Recognition of a helical prophage protein by a nanobody

A phenylalanine lay in the middle of a largely helical site on a prophage protein from Enterobacteriaceae, with tyrosines, leucines and charged residues around it. This protein was the target, and the binder was a nanobody of 124 residues. All structures and binding outcomes described here came from computational prediction, and none was measured.

Target sequence: MHNKTTPDAAAKALTTLMHALIDIEYTAELARKEEREEYTLFALECIRYTATRSLNDAKNILIADCENGGGYA

Starting nanobody: QVQLVESGGGLVQAGDSLRVSCAGSGFDSSVVVVGWFRQAPGKEREFVASIVLDGTTNYADSVRGRFTISRDNAESMMYLQMNSLKPEDTAVYYCAAFEVTRDSSGRPNLYLYWGQGTQVTVSS

A model of the two together, with the target as the first chain:
Amino acid sequence: MHNKTTPDAAAKALTTLMHALIDIEYTAELARKEEREEYTLFALECIRYTATRSLNDAKNILIADCENGGGYA
Amino acid sequence: QVQLVESGGGLVQAGDSLRVSCAGSGFDSSVVVVGWFRQAPGKEREFVASIVLDGTTNYADSVRGRFTISRDNAESMMYLQMNSLKPEDTAVYYCAAFEVTRDSSGRPNLYLYWGQGTQVTVSS
Repeated sequence: MHNKTTPDAAAKALTTLMHALIDIEYTAELARKEEREEYTLFALECIRYTATRSLNDAKNILIADCENGGGYA
Repeated sequence: QVQLVESGGGLVQAGDSLRVSCAGSGFDSSVVVVGWFRQAPGKEREFVASIVLDGTTNYADSVRGRFTISRDNAESMMYLQMNSLKPEDTAVYYCAAFEVTRDSSGRPNLYLYWGQGTQVTVSS
């Protein structure tokens, strides 16, 4: 475990990314169905934000696990 | 549920500045994008400015360099500072908010809320 991502950290990172993809899919479908400029503009910003946040969150989970996983006292 | 109330509209002279505000009842992390649209008499509603939860801003070309949007999530406020106002800026300004929430099953719900509008009139 010390040299690689633990199963718990990997599961948490995967869950974070899966939730983001669900949000992105739903947001894109809403924008497609509404077909109005104001909805499309806000939906695209929301998609970009969700992707950026989720990638950063997943990365931080994995970095924190890597930094803490070598706890040799 | 997000409720939006605009304020700060009024009558000003060309070249003046004016600050409009939007008070929201729920500008927390679920409100991902907030912004301003405007509608002049006889015209379609048009985008003015937006600000995302991460601070990213966007502006319509017609206002870039003159208008500045900001948000204060702790106070549930959004502001539009309008400088160098022109008669062409005369419109009703609407606050809008895009909220993402989740139900108990984890399914996302997306809501777009609108304020009632505040009139900005720029005379020359």

Residues were numbered sequentially along each chain, without an antibody numbering scheme. Each design was made by mutating the best binder so far, called the reference, and was compared with it. The starting nanobody, the first reference, met the target's central Phe42 with CDR1, CDR3 and framework residues.

1. F98I+L110F changed CDR3, where Phe98 had rested against target Leu30, Phe42, Ala43 and Cys46, and Leu110 against target Tyr26, Thr27 and Leu30. The pair appeared to impair predicted binding. No reliable pose emerged. Moving aromatic bulk from one position to the other may have spoiled the fit, even though both stayed hydrophobic.

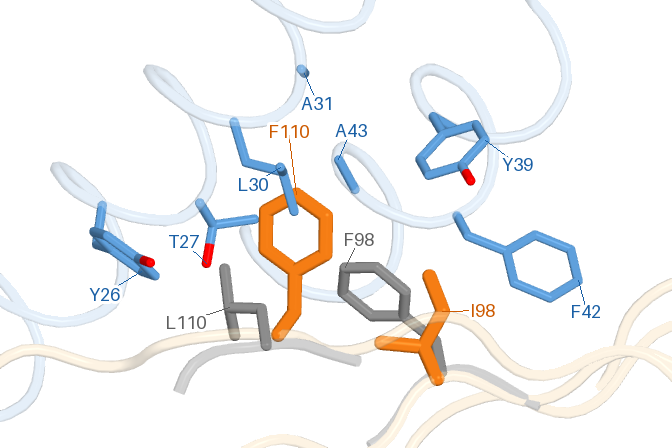
F98I+L110F superposed on the earlier pose, with old side chains gray, new ones orange and target residues, including Tyr26, Leu30 and Phe42, blue. Each close-up shows one of several predicted models, with close polar atoms joined by dashes; a bond that most other predictions lack is treated as absent in the text.

2. D54R+P108K introduced basic residues. In CDR2, Asp54 had formed a salt bridge with target Arg48 and touched Tyr49; in CDR3, Pro108 had lain against target Ile22, Asp23 and Tyr26. The mutations made predicted binding far worse, and the binder could not be placed with confidence. Repulsion from Arg48 and loss of the rigid proline were both plausible causes.

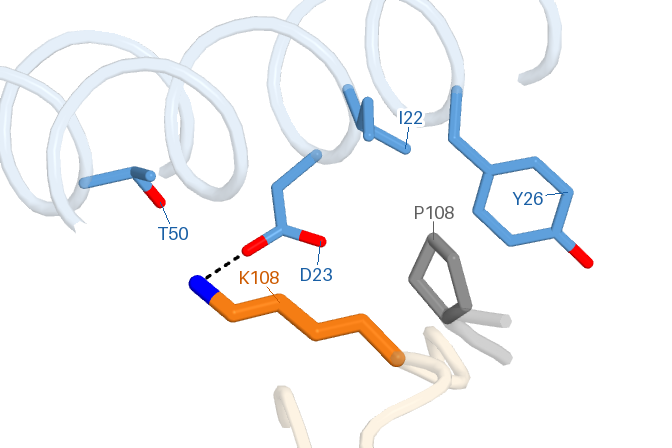
P108K beside target Ile22, Asp23 and Tyr26.

3. V32T+D54T replaced CDR1 Val32, which had contacted target Cys46 and Tyr49, and Asp54, the partner of target Arg48. The prediction placed this design far below the reference, with no dependable pose. Threonine added a hydroxyl to a nonpolar contact at 32 and removed the charge at 54, but their effects could not be separated.

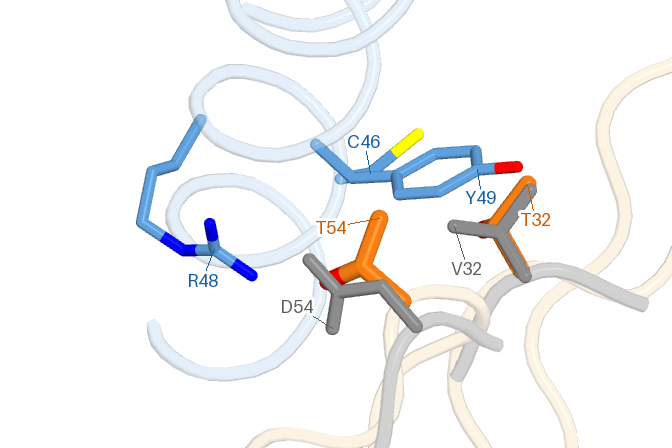
V32T+D54T superposed on the earlier pose, near target Cys46, Arg48 and Tyr49.

4. F98Y+P108W enlarged the binder residues facing target Phe42 and Tyr26, respectively. Swapped into the reference, they severely impaired modelled binding, and the docking was uncertain. There may have been no room for a hydroxyl among the nonpolar neighbours of 98, or for an indole in place of proline.

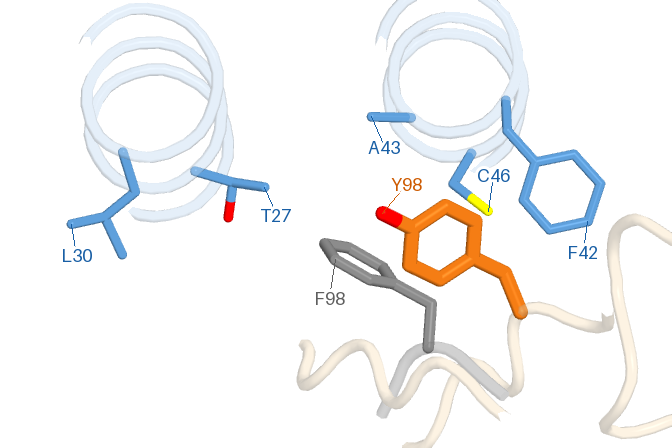
F98Y among target Leu30, Phe42, Ala43 and Cys46.

5. D54N+T56S altered the CDR2 residues that held target Arg48, Asp54 by a salt bridge and Thr56 by a hydrogen bond and packing. Carrying both, the binder was predicted to be stronger, and it became the reference. Asn54 still touched target Tyr49, but the salt bridge was gone and Ser56 made no lasting contact. These losses did not explain the gain, though they suggested that the salt bridge was dispensable here.

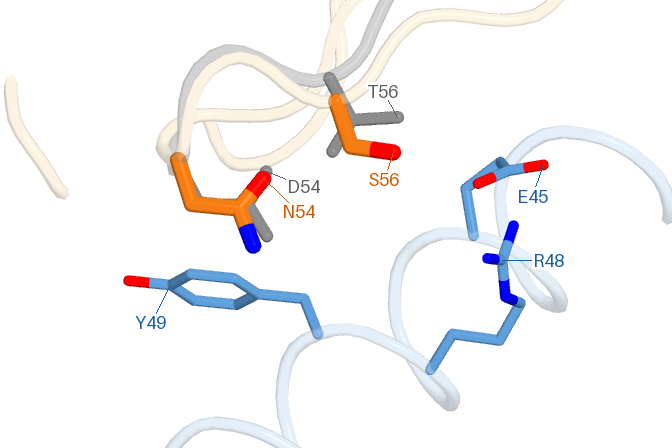
D54N+T56S near target Glu45, Arg48 and Tyr49.

6. R107D+L110M returned to CDR3. In the new reference, Arg107 leaned on target Tyr26, and Leu110 on target Thr27, Leu30 and Tyr39. The mutations appeared to weaken binding in the model. Asp107 had no persistent partner, while Met110 met Tyr26, Thr27 and Leu30 but no longer Tyr39. The short aspartate probably could not cover the tyrosine ring as arginine had, although methionine may have shared the cost.

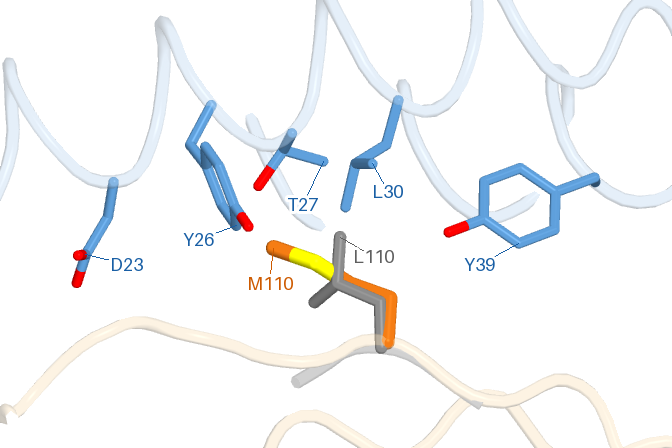
L110M beside target Tyr26, Thr27, Leu30 and Tyr39.

7. P108V+L110T replaced the proline lying on target Asp23 and Tyr26 and the leucine lying on target Thr27, Leu30 and Tyr39. The result was a far poorer predicted binder, without a credible pose. Both new residues branched at the beta carbon, close to the backbone, which might have disturbed the shape of CDR3.

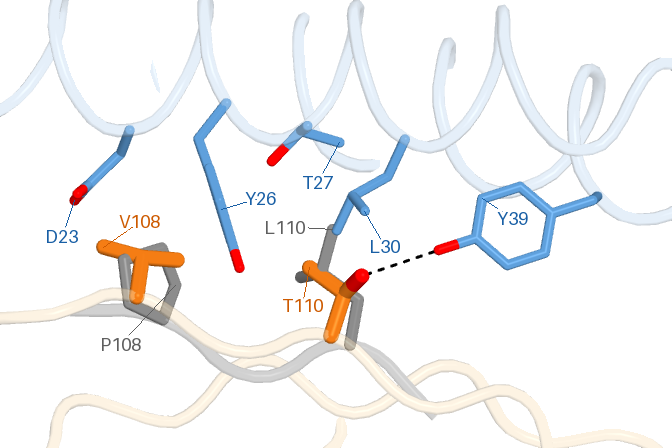
P108V+L110T near target Asp23, Tyr26, Leu30 and Tyr39.

8. N54F+L110D put an aromatic ring where Asn54 had touched target Tyr49, and an acid where Leu110 had touched target Leu30 and its neighbours. The design ranked far beneath the reference in predicted binding and found no settled position. A carboxylate would be costly to bury against leucine, and phenylalanine may have been too bulky at 54.

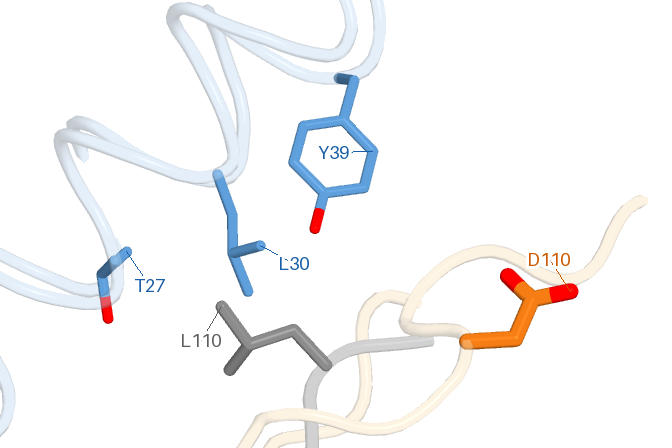
L110D superposed on the earlier pose, near target Thr27, Leu30 and Tyr39.

9. V33L+R102K lengthened CDR1 Val33, which sat against target Phe42 and Glu45, and exchanged CDR3 Arg102, which formed a salt bridge with target Asp23. These conservative mutations sharply reduced computed binding and left the pose unresolved. Leucine may have crowded the helix, or lysine may have lacked the reach and hydrogen-bonding geometry of arginine.

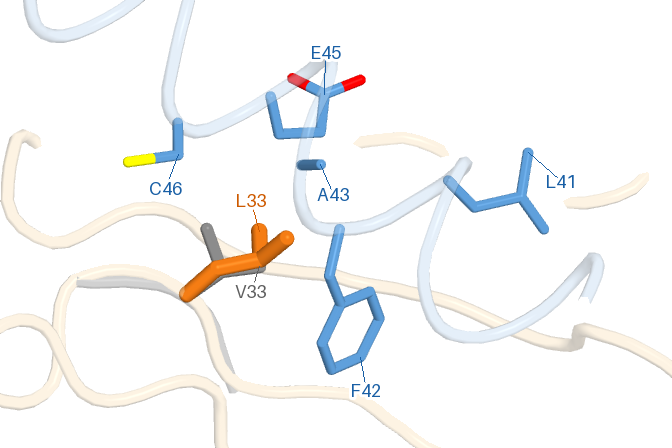
V33L superposed on the earlier pose, near target Phe42, Glu45 and Cys46.

10. L110I exchanged the leucine against target Thr27, Leu30 and Tyr39 for its isomer. With this mutation alone, the binder was expected to be far weaker, and no trustworthy complex was obtained. Size and hydrophobicity were essentially unchanged, so shape was the likely cause, perhaps the beta branch that threonine had also brought to this position.

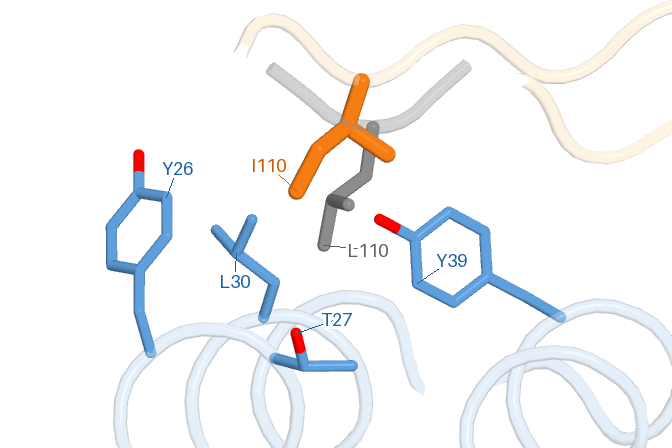
L110I superposed on the earlier pose, near target Tyr26, Thr27, Leu30 and Tyr39.

11. L110P replaced the same leucine, beside target Thr27, Leu30 and Tyr39, with a small ring. It appeared to improve predicted binding and was carried into the reference. Pro110 kept the contact with Leu30, and its backbone formed a hydrogen bond to Tyr39, while binder Phe47 in the framework gained contact with target Phe42. Proline may have fixed CDR3 in a favorable shape and let the binder settle against the helices.

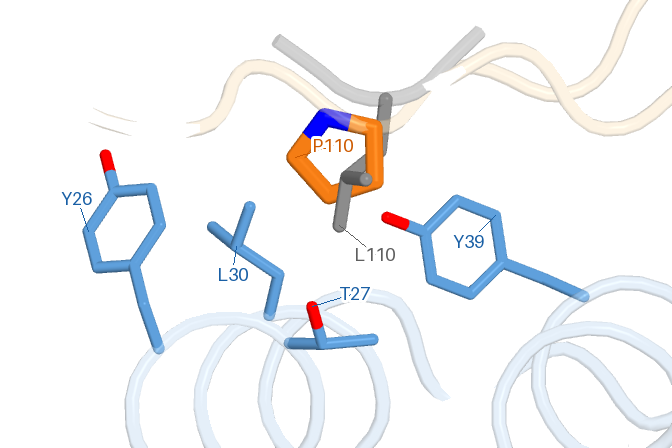
L110P beside target Tyr26, Thr27, Leu30 and Tyr39.

12. G35D+F98K added charges at Gly35 of CDR1, which had only grazed target Phe42, and at Phe98, which now contacted target Tyr39, Phe42, Ala43 and Cys46. They made modelled binding much worse, and no convincing arrangement was found. Burying either charge in the nonpolar centre of the interface was probably unfavorable, as was losing the ring at 98.

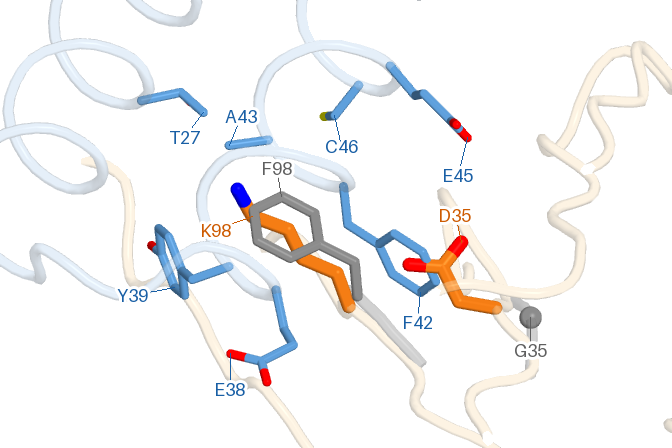
G35D+F98K superposed on the earlier pose, near target Tyr39, Phe42, Ala43 and Cys46.

13. N54D+L112M restored aspartate where Asn54 had touched target Tyr49, and replaced CDR3 Leu112, which had lain on target Glu38, Tyr39 and Phe42. The prediction put this design above the reference, which it replaced. Met112 kept the same neighbours, Asp54 regained its salt bridge with target Arg48, and Ser56 now formed a hydrogen bond to that arginine. Binder Val52 picked up target Glu45, Phe98 traded target Tyr39 for Leu30, and Pro110 lost its backbone hydrogen bond. The renewed hold on Arg48, the flexibility of methionine or both could have accounted for the gain.

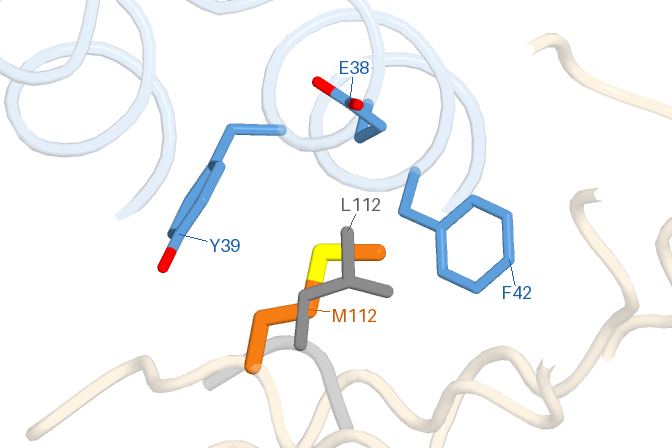
L112M against target Glu38, Tyr39 and Phe42.

14. G35N+V52Q placed amides at Gly35, on the fringe of target Phe42, and at CDR2 Val52, which had rested on target Glu45 and Tyr49. In the reference background they greatly impaired predicted binding, leaving no reliable pose. Position 35 may have had no space for such a side chain, and glutamine may have suited the tyrosine ring less well than valine.

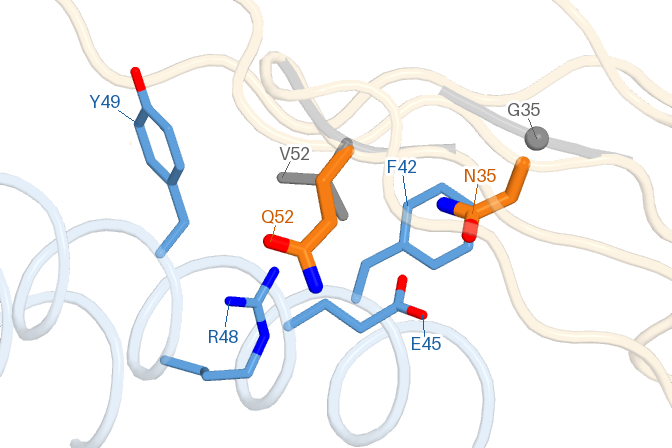
G35N+V52Q superposed on the earlier pose, near target Phe42, Glu45, Arg48 and Tyr49.

15. V33Y+P108G enlarged the valine against target Phe42, Glu45 and Cys46 and removed the proline ring from target Ile22, Asp23 and Tyr26. The resulting binder was predicted to be much weaker, and its placement was uncertain. Tyrosine probably overfilled the space at 33, while glycine would have both loosened CDR3 and given up its packing at 108.

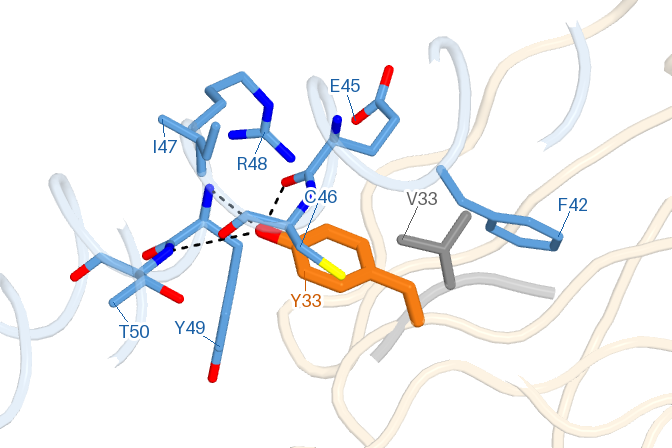
V33Y near target Phe42, Glu45, Cys46 and Tyr49.

16. D54V replaced the aspartate that paired with target Arg48 and touched Tyr49. On its own it appeared to impair computed binding severely, and no dependable pose remained. Since asparagine had been accepted here, loss of charge was unlikely to be the whole reason. The position more probably needed the compact, polar shape that aspartate and asparagine share.

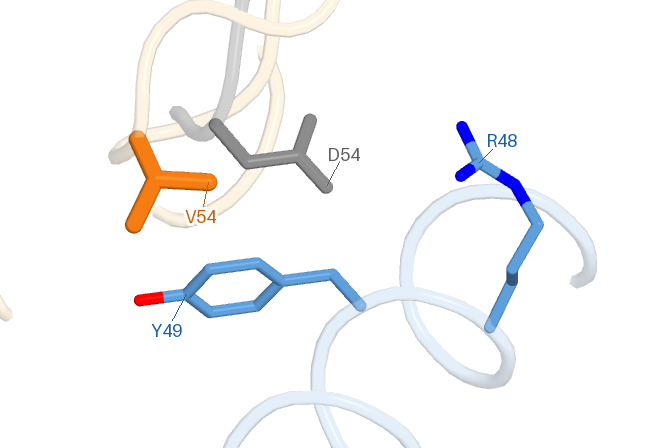
D54V beside target Arg48 and Tyr49.

The best binder was design 13, which differed from the start by T56S+L110P+L112M. It ranked far above the starting nanobody in predicted binding, although its interface was modelled with only moderate confidence.

Final nanobody: QVQLVESGGGLVQAGDSLRVSCAGSGFDSSVVVVGWFRQAPGKEREFVASIVLDGSTNYADSVRGRFTISRDNAESMMYLQMNSLKPEDTAVYYCAAFEVTRDSSGRPNPYMYWGQGTQVTVSS

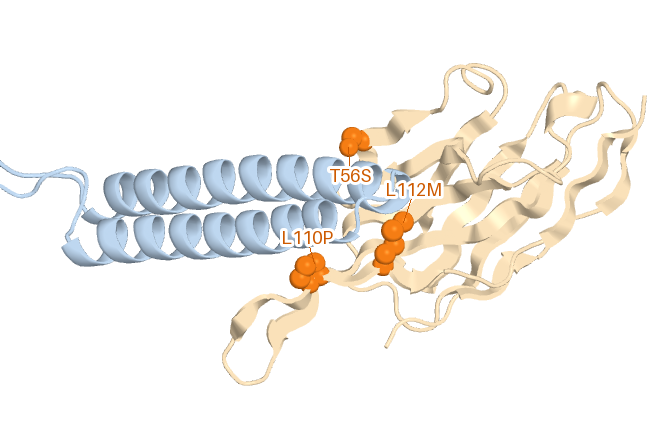
The final complex, with the target pale blue, the binder pale orange and the side chains that differ from the start as orange spheres.

The predictions favored a close, nonpolar fit around target Phe42, supplied by binder Val33, Ala96, Phe98 and Met112 together with framework Phe37 and Phe47, with glycine left at 35. Against target Tyr49 they favored the aliphatic Val32, Val52 and Leu53. Along the helix bearing target Tyr26, the preferred CDR3 had prolines at 108 and 110, with Arg107 lying on the tyrosine. Polar partners completed the site: binder Arg102 for target Asp23, Ser50 for target Glu45, and Asp54 with Ser56 for target Arg48.

The clearest preferences, each resting on single mutations, were for proline and against isoleucine at 110, and against valine at 54. The other cautions were less certain because they came from paired mutations. Those predictions argued against charged or polar groups near target Phe42, larger residues at binder positions 33 and 35, and replacement of Phe98 or Pro108.